# Tuning a minibinder against PqqD

An isoleucine on an exposed β-strand marks the middle of this site on coenzyme PQQ synthesis protein D (PqqD). A 93-residue minibinder lays its first strand alongside that strand and folds a helix over the isoleucine.

Target sequence: MSEHFTTVHHTEGVRCRTEEEGNFLLYHPKTDQLHIVTSSGKAIFDQCDGKEIDEVVHLGGKLLLQESDHTEEVLRSSVLSFLQELNRRNLIEFG

Starting binder: MRTVKSKLTLLLIPGDENFLDNVSKIARIAVKIGEKLLKSLKDGDKVKRELEITFPDGKKVTREIEARFEKDEEGKSRFLKKIEDTVKSILLL

The predicted pose of the binder on its target:
């Protein structure tokens, strides 16, 4: 399956709460797991509702490039890994 | 005896350039979540808490904290301190 045609969506029922200090809590009401993400992670998660994976990876890579000394290619790989981790935890779904 | 399990996951991504400040902030959040857990515990409960940190390169570090809950203030403080120390130790690897 080509990543160019796969979309990402927030899993139904996933909740987000703002914590102090620029961090966010993501959780599904039916799991016993709580996930803390930083502001960068939250910004990428927010892109994950109706967009193609490649688009989210591109946007996330550019966002991170503004705050990191890594190459854009490394940052895009990190965004892809982050999306796969969100999916493994049932916080997003691939369409 | 009752065993109470929980899992807290920290997902890190590149862009957090002030790592030391982030360590302290993340540890305080983990302690705050631990305080919420304390409200649901009964004296003598066995508590198992798994802390998992996913680093920006995809590396995962997992530690398990196991303790018997003591409802007095010193027991609560020891439990929360253990959470804080565990999170800091993982993040400073």
């Amino acid at each position: 399956m080509s990543e160019h045609f796969t979309t990402v969506h927030h899993t139904e029922g996933v909740r987000c709460r703002t914590e102090e200090e620029g961090n966010f809590l993501l959780y599904h009401p039916k799991t016993d797991q709580l996930h803390i993400v930083t502001s960068s992670g939250k910004a990428i998660f927010d892109q994950c509702d109706g967009k193609e994976i490649d688009e989210v990876v591109h946007l996330g890579g550019k966002l991170l490039l503004q705050e990191s000394d890594h190459t854009e290619e490394v940052l895009r790989s990190s965004v892809l890994s982050f999306l796969q981790e969100l999916n493994r935890r049932n916080l997003i779904e691939f369409g | 005896m009752r065993t109470v399990k929980s899992k807290l996951t920290l997902l890190l991504i590149p862009g957090d350039e002030n790592f030391l400040d982030n360590v302290s902030k993340i540890a305080r959040i983990a302690v705050k979540i631990g305080e919420k857990l304390l409200k649901s515990l009964k004296d003598g409960d066995k508590v198992k808490r798994e802390l998992e940190i996913t680093f920006p390169d995809g590396k995962k570090v997992t530690r398990e904290i196991e303790a018997r809950f003591e409802k007095d203030e010193e027991g609560k403080s020891r439990f929360l301190k253990k959470i804080e120390d565990t999170v800091k130790s993982i993040l400073l690897l």

The isoleucine is target I36. The binder's first helix also faces the charged target residues from R17 to E21, while a binder loop reaches the target's helices near F82. All structures here, and all gains, losses and ties, are computed rather than measured.

Each step mutates the parent, the best design so far. Residues belong to the binder unless identified as the target's.

## 1. K7S/L10I

K7S/L10I scores far above the starting design and becomes the parent. Serine removes a positive charge near target R89, while isoleucine keeps position 10 against target I36, and I29 gains contact with target E19. Less repulsion and isoleucine's preference for strands may both contribute.

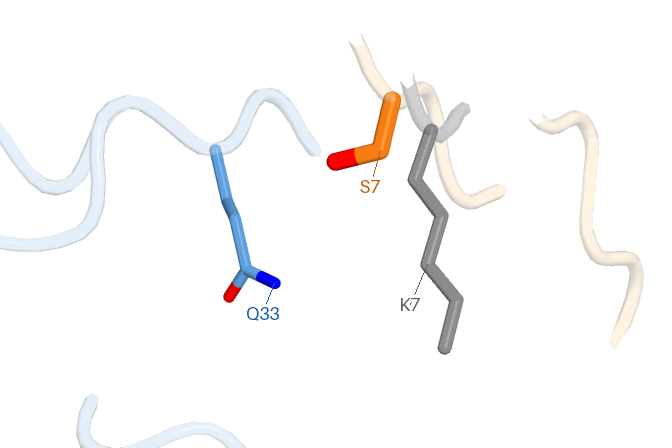
K7S beside target Q33, with the old side chain in gray, the new one in orange and target residues in blue. Only one of the repeated predictions is pictured each time, with dashes for its possible hydrogen bonds; a bond that most other predictions lack is treated as absent in the text.

## 2. L8I/N22S

With L8I/N22S, the modelled interaction gets much weaker. L8 rests against target L34 and I36, which isoleucine only grazes, and the helix loses the faint contacts of N22. Side-chain shape may matter at position 8, though the two mutations cannot be separated.

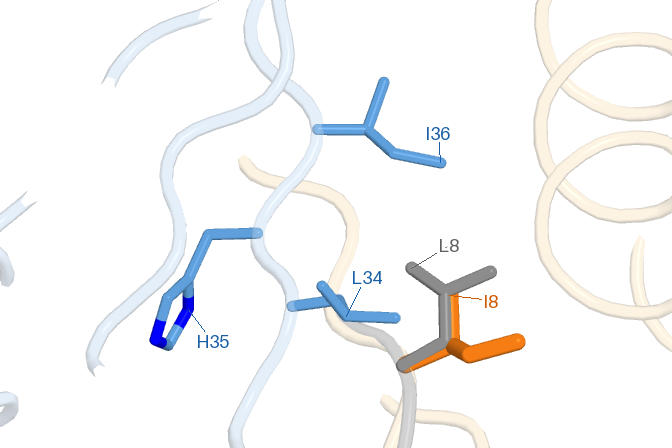
L8I with target L34, H35 and I36.

## 3. T9E

T9E is expected to hurt. Backbone hydrogen bonds to target L34 and I36 persist, and the hydrogen bond to target R89 becomes a salt bridge. Threonine branches at its β-carbon, which suits strands, and losing that shape may cost more than the charge pair returns.

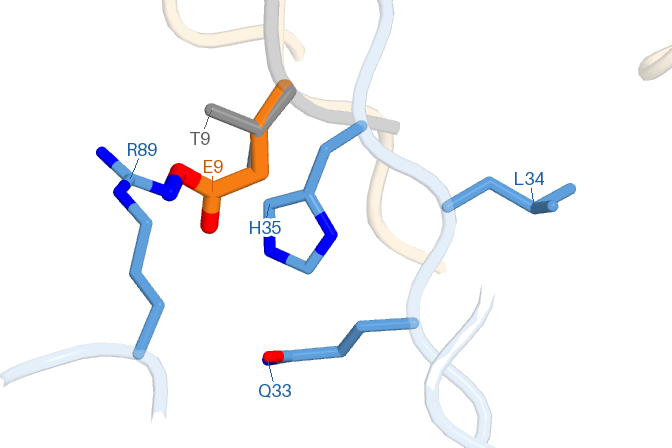
T9E among target Q33, L34, H35 and R89.

## 4. D16E/I29T

D16E/I29T scores above the parent and is carried forward. On the helix, T29 retains contact with target E19 and I36 and hydrogen-bonds to target N23, as K25 now does too. In the loop, E16 adds a hydrogen bond to target S40 but approaches the like charge of target E67.

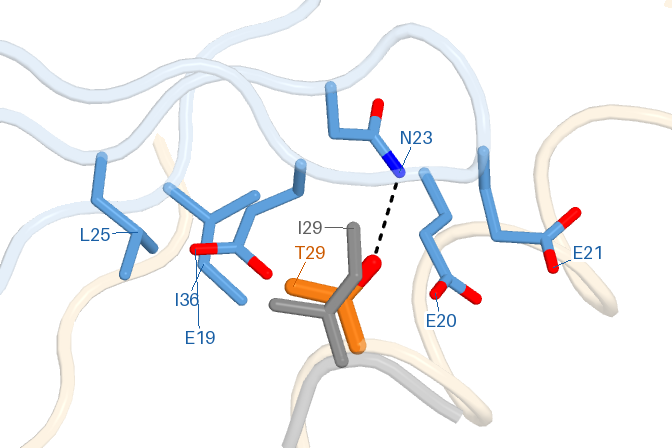
I29T and its target neighbours, including E19, N23 and I36.

## 5. E16D/K36R

E16D/K36R is expected to be a stronger binder and becomes the parent. K36 has no stable partner, whereas arginine forms a salt bridge with target E19 and lies against target R17 despite their shared charge. Restoring D16 gives up the bond to target S40 but withdraws from target E67. Either change could explain the gain.

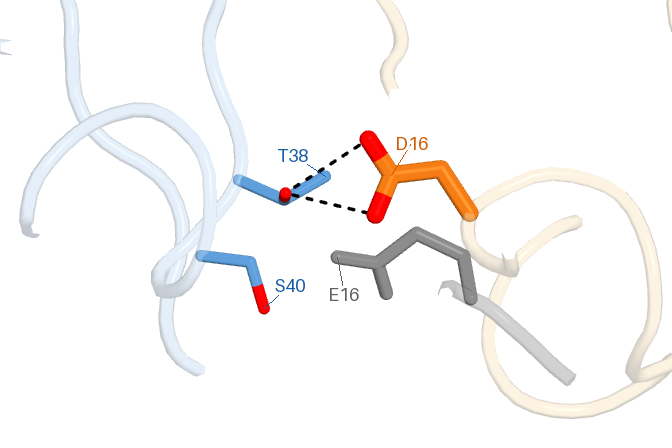
E16D next to target T38 and S40.

## 6. L8H/I10Y

L8H/I10Y scores far below the parent. Both rings still touch target I36, and histidine also meets target L34, but T9 loses target H35 and P14 loses target L75. Aromatic rings may fit this patch less comfortably than aliphatic side chains.

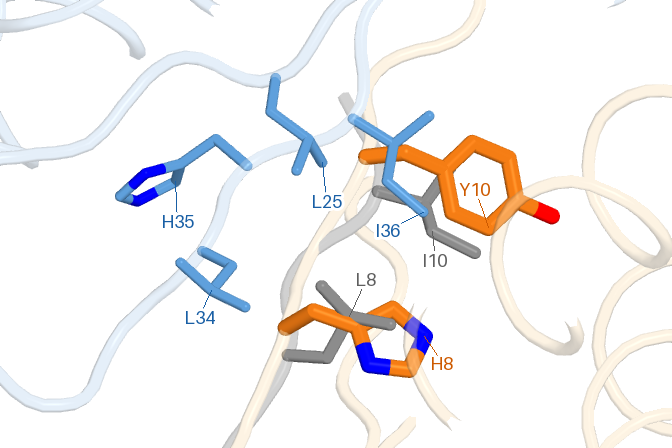
L8H and I10Y with target L25, L34, H35 and I36.

## 7. T9E

On the current parent, T9E makes the modelled interaction much weaker. The salt bridge to target R89 forms again, and L11 and T54 also gain contacts with that arginine. The contacts do not explain the drop, though strand preference again might.

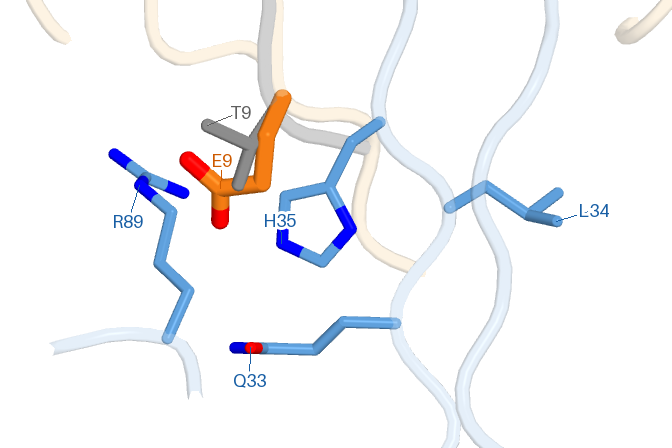
T9E near target H35 and R89.

## 8. L12I/R36E

L12I/R36E is expected to be a weaker binder. Glutamate pairs with target R17, but the bridge to target E19 disappears, as does the one between K32 and target E20. Position 12 also loses its light touch on target F82. This mostly acidic stretch of the target may prefer a positive helix.

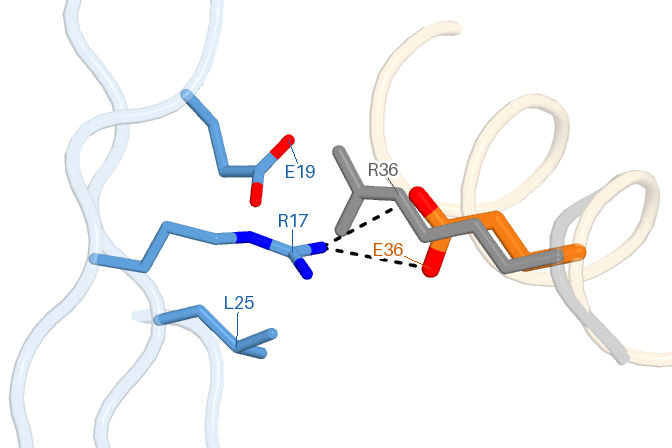
R36E facing target R17, E19 and L25.

## 9. L8E/D16N

L8E/D16N is expected to hurt badly. Glutamate brings charge to a hydrophobic patch, leaving target I36 and only brushing target L34. Asparagine loses the hydrogen bond from position 16 to target T38, so two separate attachments suffer at once.

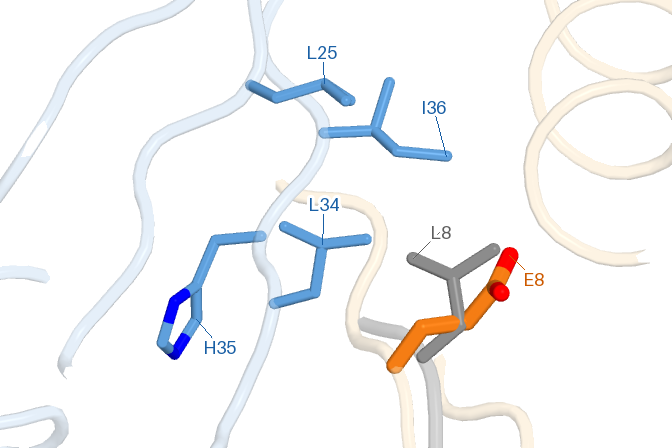
L8E beside target L25, L34, H35 and I36.

## 10. L8P/R36E

The modelled interaction weakens sharply with L8P/R36E. The binder shifts, position 8 loses most of its packing, and L11 slips off target H35 and V37. Proline lacks a backbone NH and probably distorts the strand, while R36E again removes the bridge to target E19.

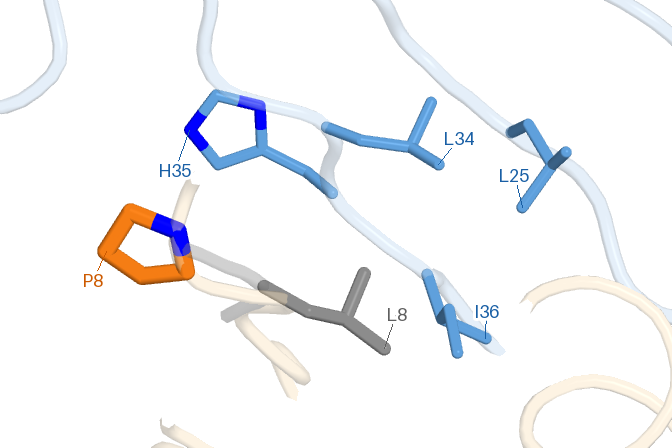
L8P with target L25, L34, H35 and I36.

## 11. A30I

A30I scores far below the parent. The larger helix residue reaches target I36, which alanine only skims, but T29 loses its own contact there. The likely lesson is that this space is already full.

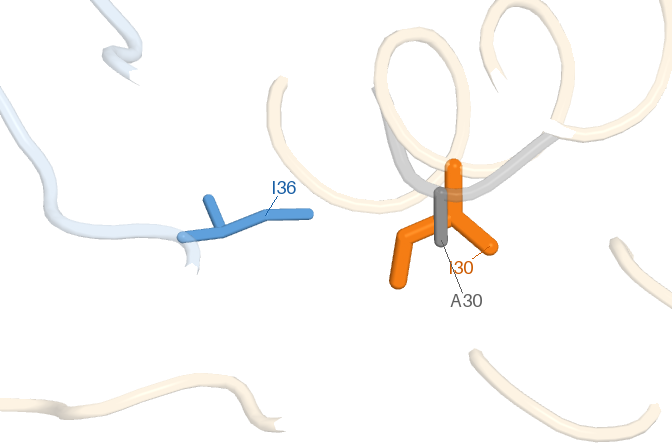
A30I next to target I36.

## 12. T54I/G75V

T54I/G75V scores about level with the parent, which stays. On the second strand, I54 keeps contact with target E85 and adds target R89, to no evident benefit. Position 75, on the second helix, has no lasting target contact either way.

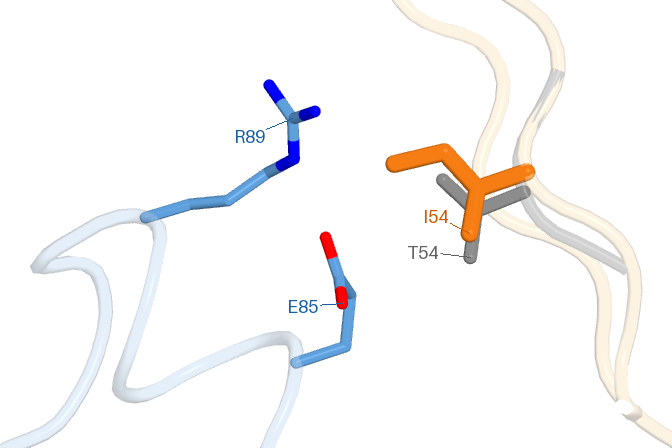
T54I with target E85 and R89.

## 13. P14L/K88E

P14L/K88E leaves the modelled interaction essentially unchanged and is not kept. Leucine adds contact with target H70 and a backbone hydrogen bond to target S78, while I13 loses target S40, so the changes may offset one another. Position 88 stays out of the interface.

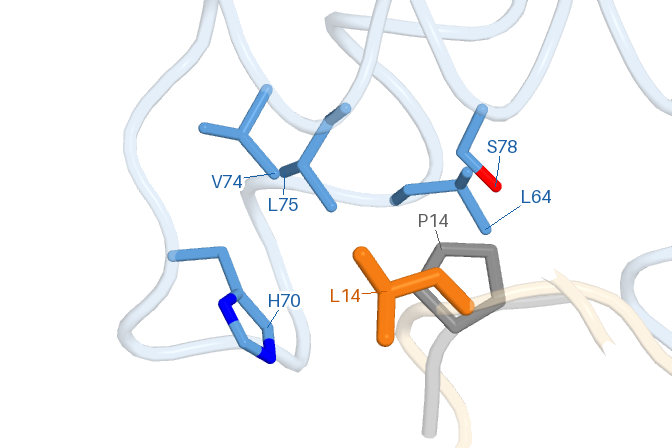
P14L among target L64, H70, V74, L75 and S78.

## 14. K32Q/R36K

K32Q/R36K scores below the parent. Glutamine trades a salt bridge with target E20 for a hydrogen bond and packing. K36 loses the bridge to target E19 yet remains near the positive target R17, suggesting that charge alone does not replace arginine.

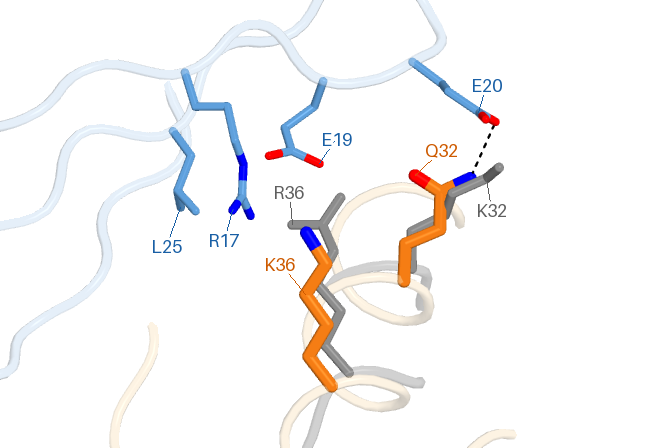
K32Q and R36K facing target R17, E19, E20 and L25.

## 15. T9K/L11K

T9K/L11K is expected to be a far weaker binder. The complex cannot be modelled reliably, so the new contacts are unknown. Judging from the parent, K9 might repel target R89, and K11 might bury a charge beside target V37.

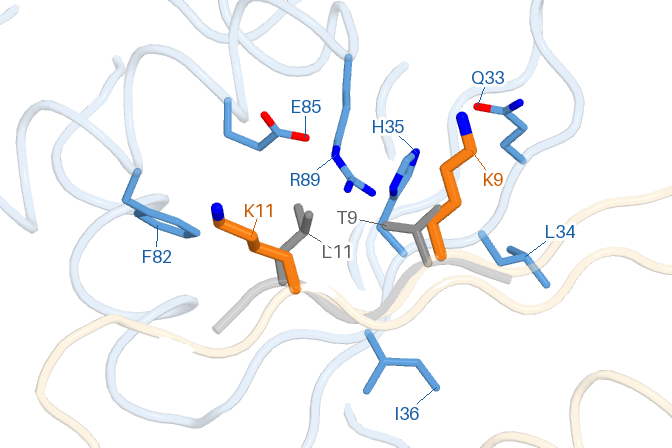
T9K and L11K with target residues including H35, I36, F82 and R89.

## 16. K25Y/R36Y

K25Y/R36Y weakens the modelled interaction considerably. Y25 keeps the backbone hydrogen bond with target N23 but leaves target E21, and Y36 finds no consistent partner. Removing two positive charges opposite the target's glutamates is a plausible cause.

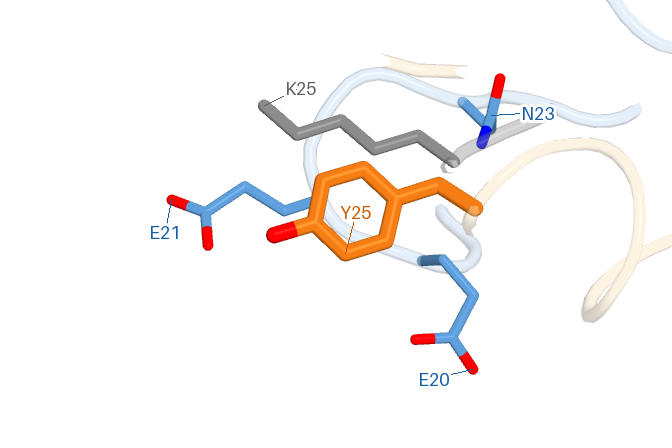
K25Y near target E20, E21 and N23.

## 17. T9I

T9I is expected to be neutral, and the parent stands. Isoleucine preserves the backbone pairing and lies against target Q33, H35 and R89 without threonine's side-chain hydrogen bond. Alongside T9E, this suggests that β-branching matters more here than a polar link to target R89.

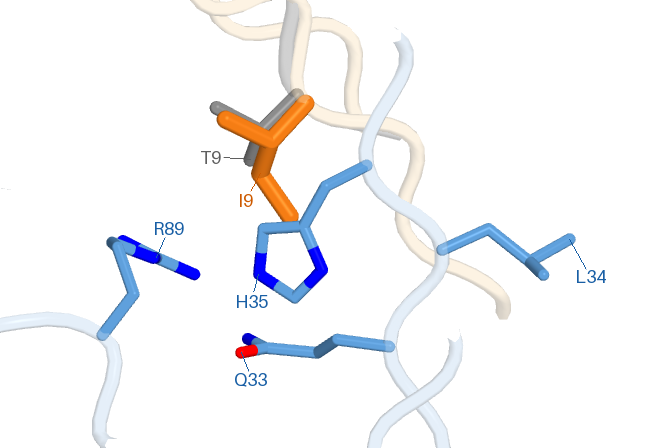
T9I among target Q33, L34, H35 and R89.

## 18. I13L

I13L scores above the parent and replaces it. Leucine keeps target S40, L64 and F82 but loses target I44. Along the strand, S7 gains backbone hydrogen bonds to target D32 and L34, and L11 meets target F82, although T9 and L11 leave target H35. The new shape may let the whole strand settle better.

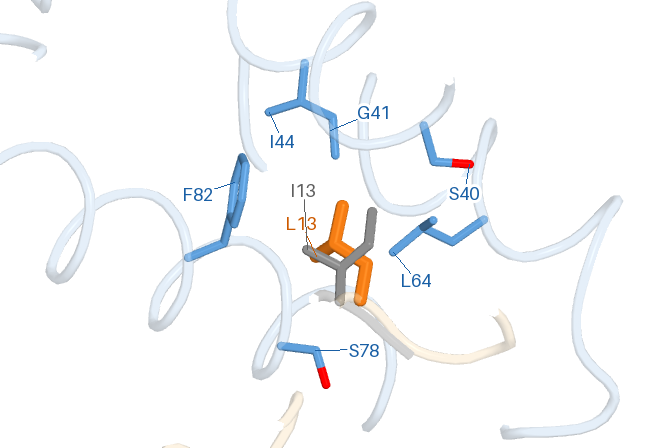
I13L surrounded by target residues including S40, I44, L64 and F82.

## 19. S7K/E17G

S7K/E17G scores about the same as the parent and is not adopted. Lysine brings back the charge near target R89 and loses the backbone bond to target D32, while position 17 has no regular partner before or after. The tie cautions against crediting step 1 to serine alone.

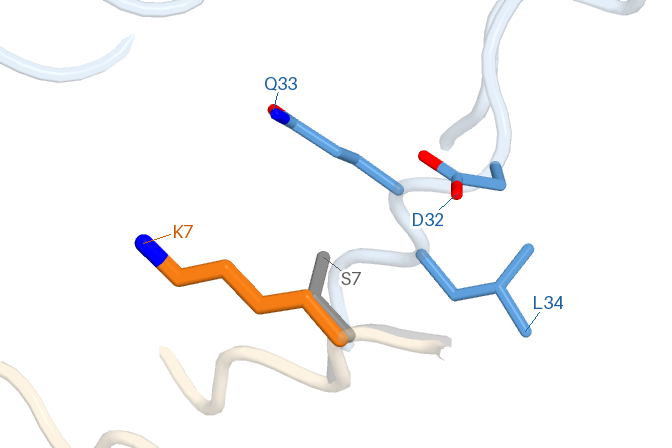
S7K beside target D32, Q33 and L34.

## The final design

The best design comes from step 18. It carries K7S/L10I/I13L/I29T/K36R and scores far above the start, with a confidently predicted interface.

Final binder: MRTVKSSLTILLLPGDENFLDNVSKIARTAVKIGERLLKSLKDGDKVKRELEITFPDGKKVTREIEARFEKDEEGKSRFLKKIEDTVKSILLL

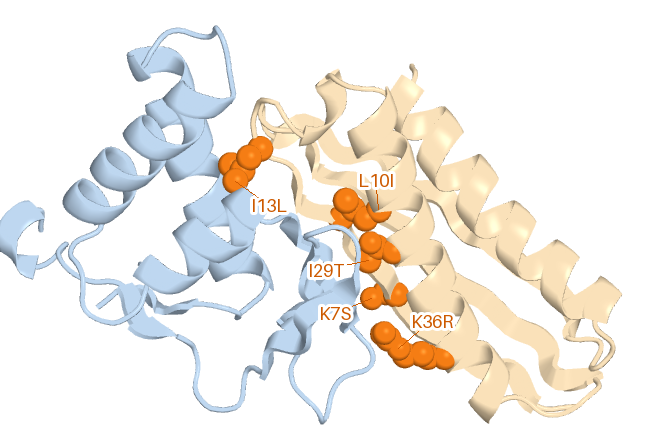
The final complex, with the target in pale blue, the binder in pale orange and side chains that differ from the start as orange spheres.

## What this target wants

The predictions favor a binder strand, positions 7 to 11, whose backbone pairs with target D32, L34 and I36. Its preferred side chains are leucine at 8 and 11, isoleucine at 10, and a β-branched threonine or isoleucine at 9. In the following loop, leucine is favored over isoleucine at 13, against target L64 and F82, and D16 supplies a hydrogen bond to target T38.

On the helix, the favored design has threonine at 29 for target N23, a small residue at 30, and arginine at 36 for target E19, with K25 and R28 facing target E21.

The predictions argue against glutamate at 9 and added bulk at 30, each tested alone. Paired mutations give less direct warnings against replacing L8 or R36, putting rings or charges in the strand's hydrophobic positions, and stripping positive charge from the helix. An extra contact or salt bridge is not enough by itself to make a design score higher.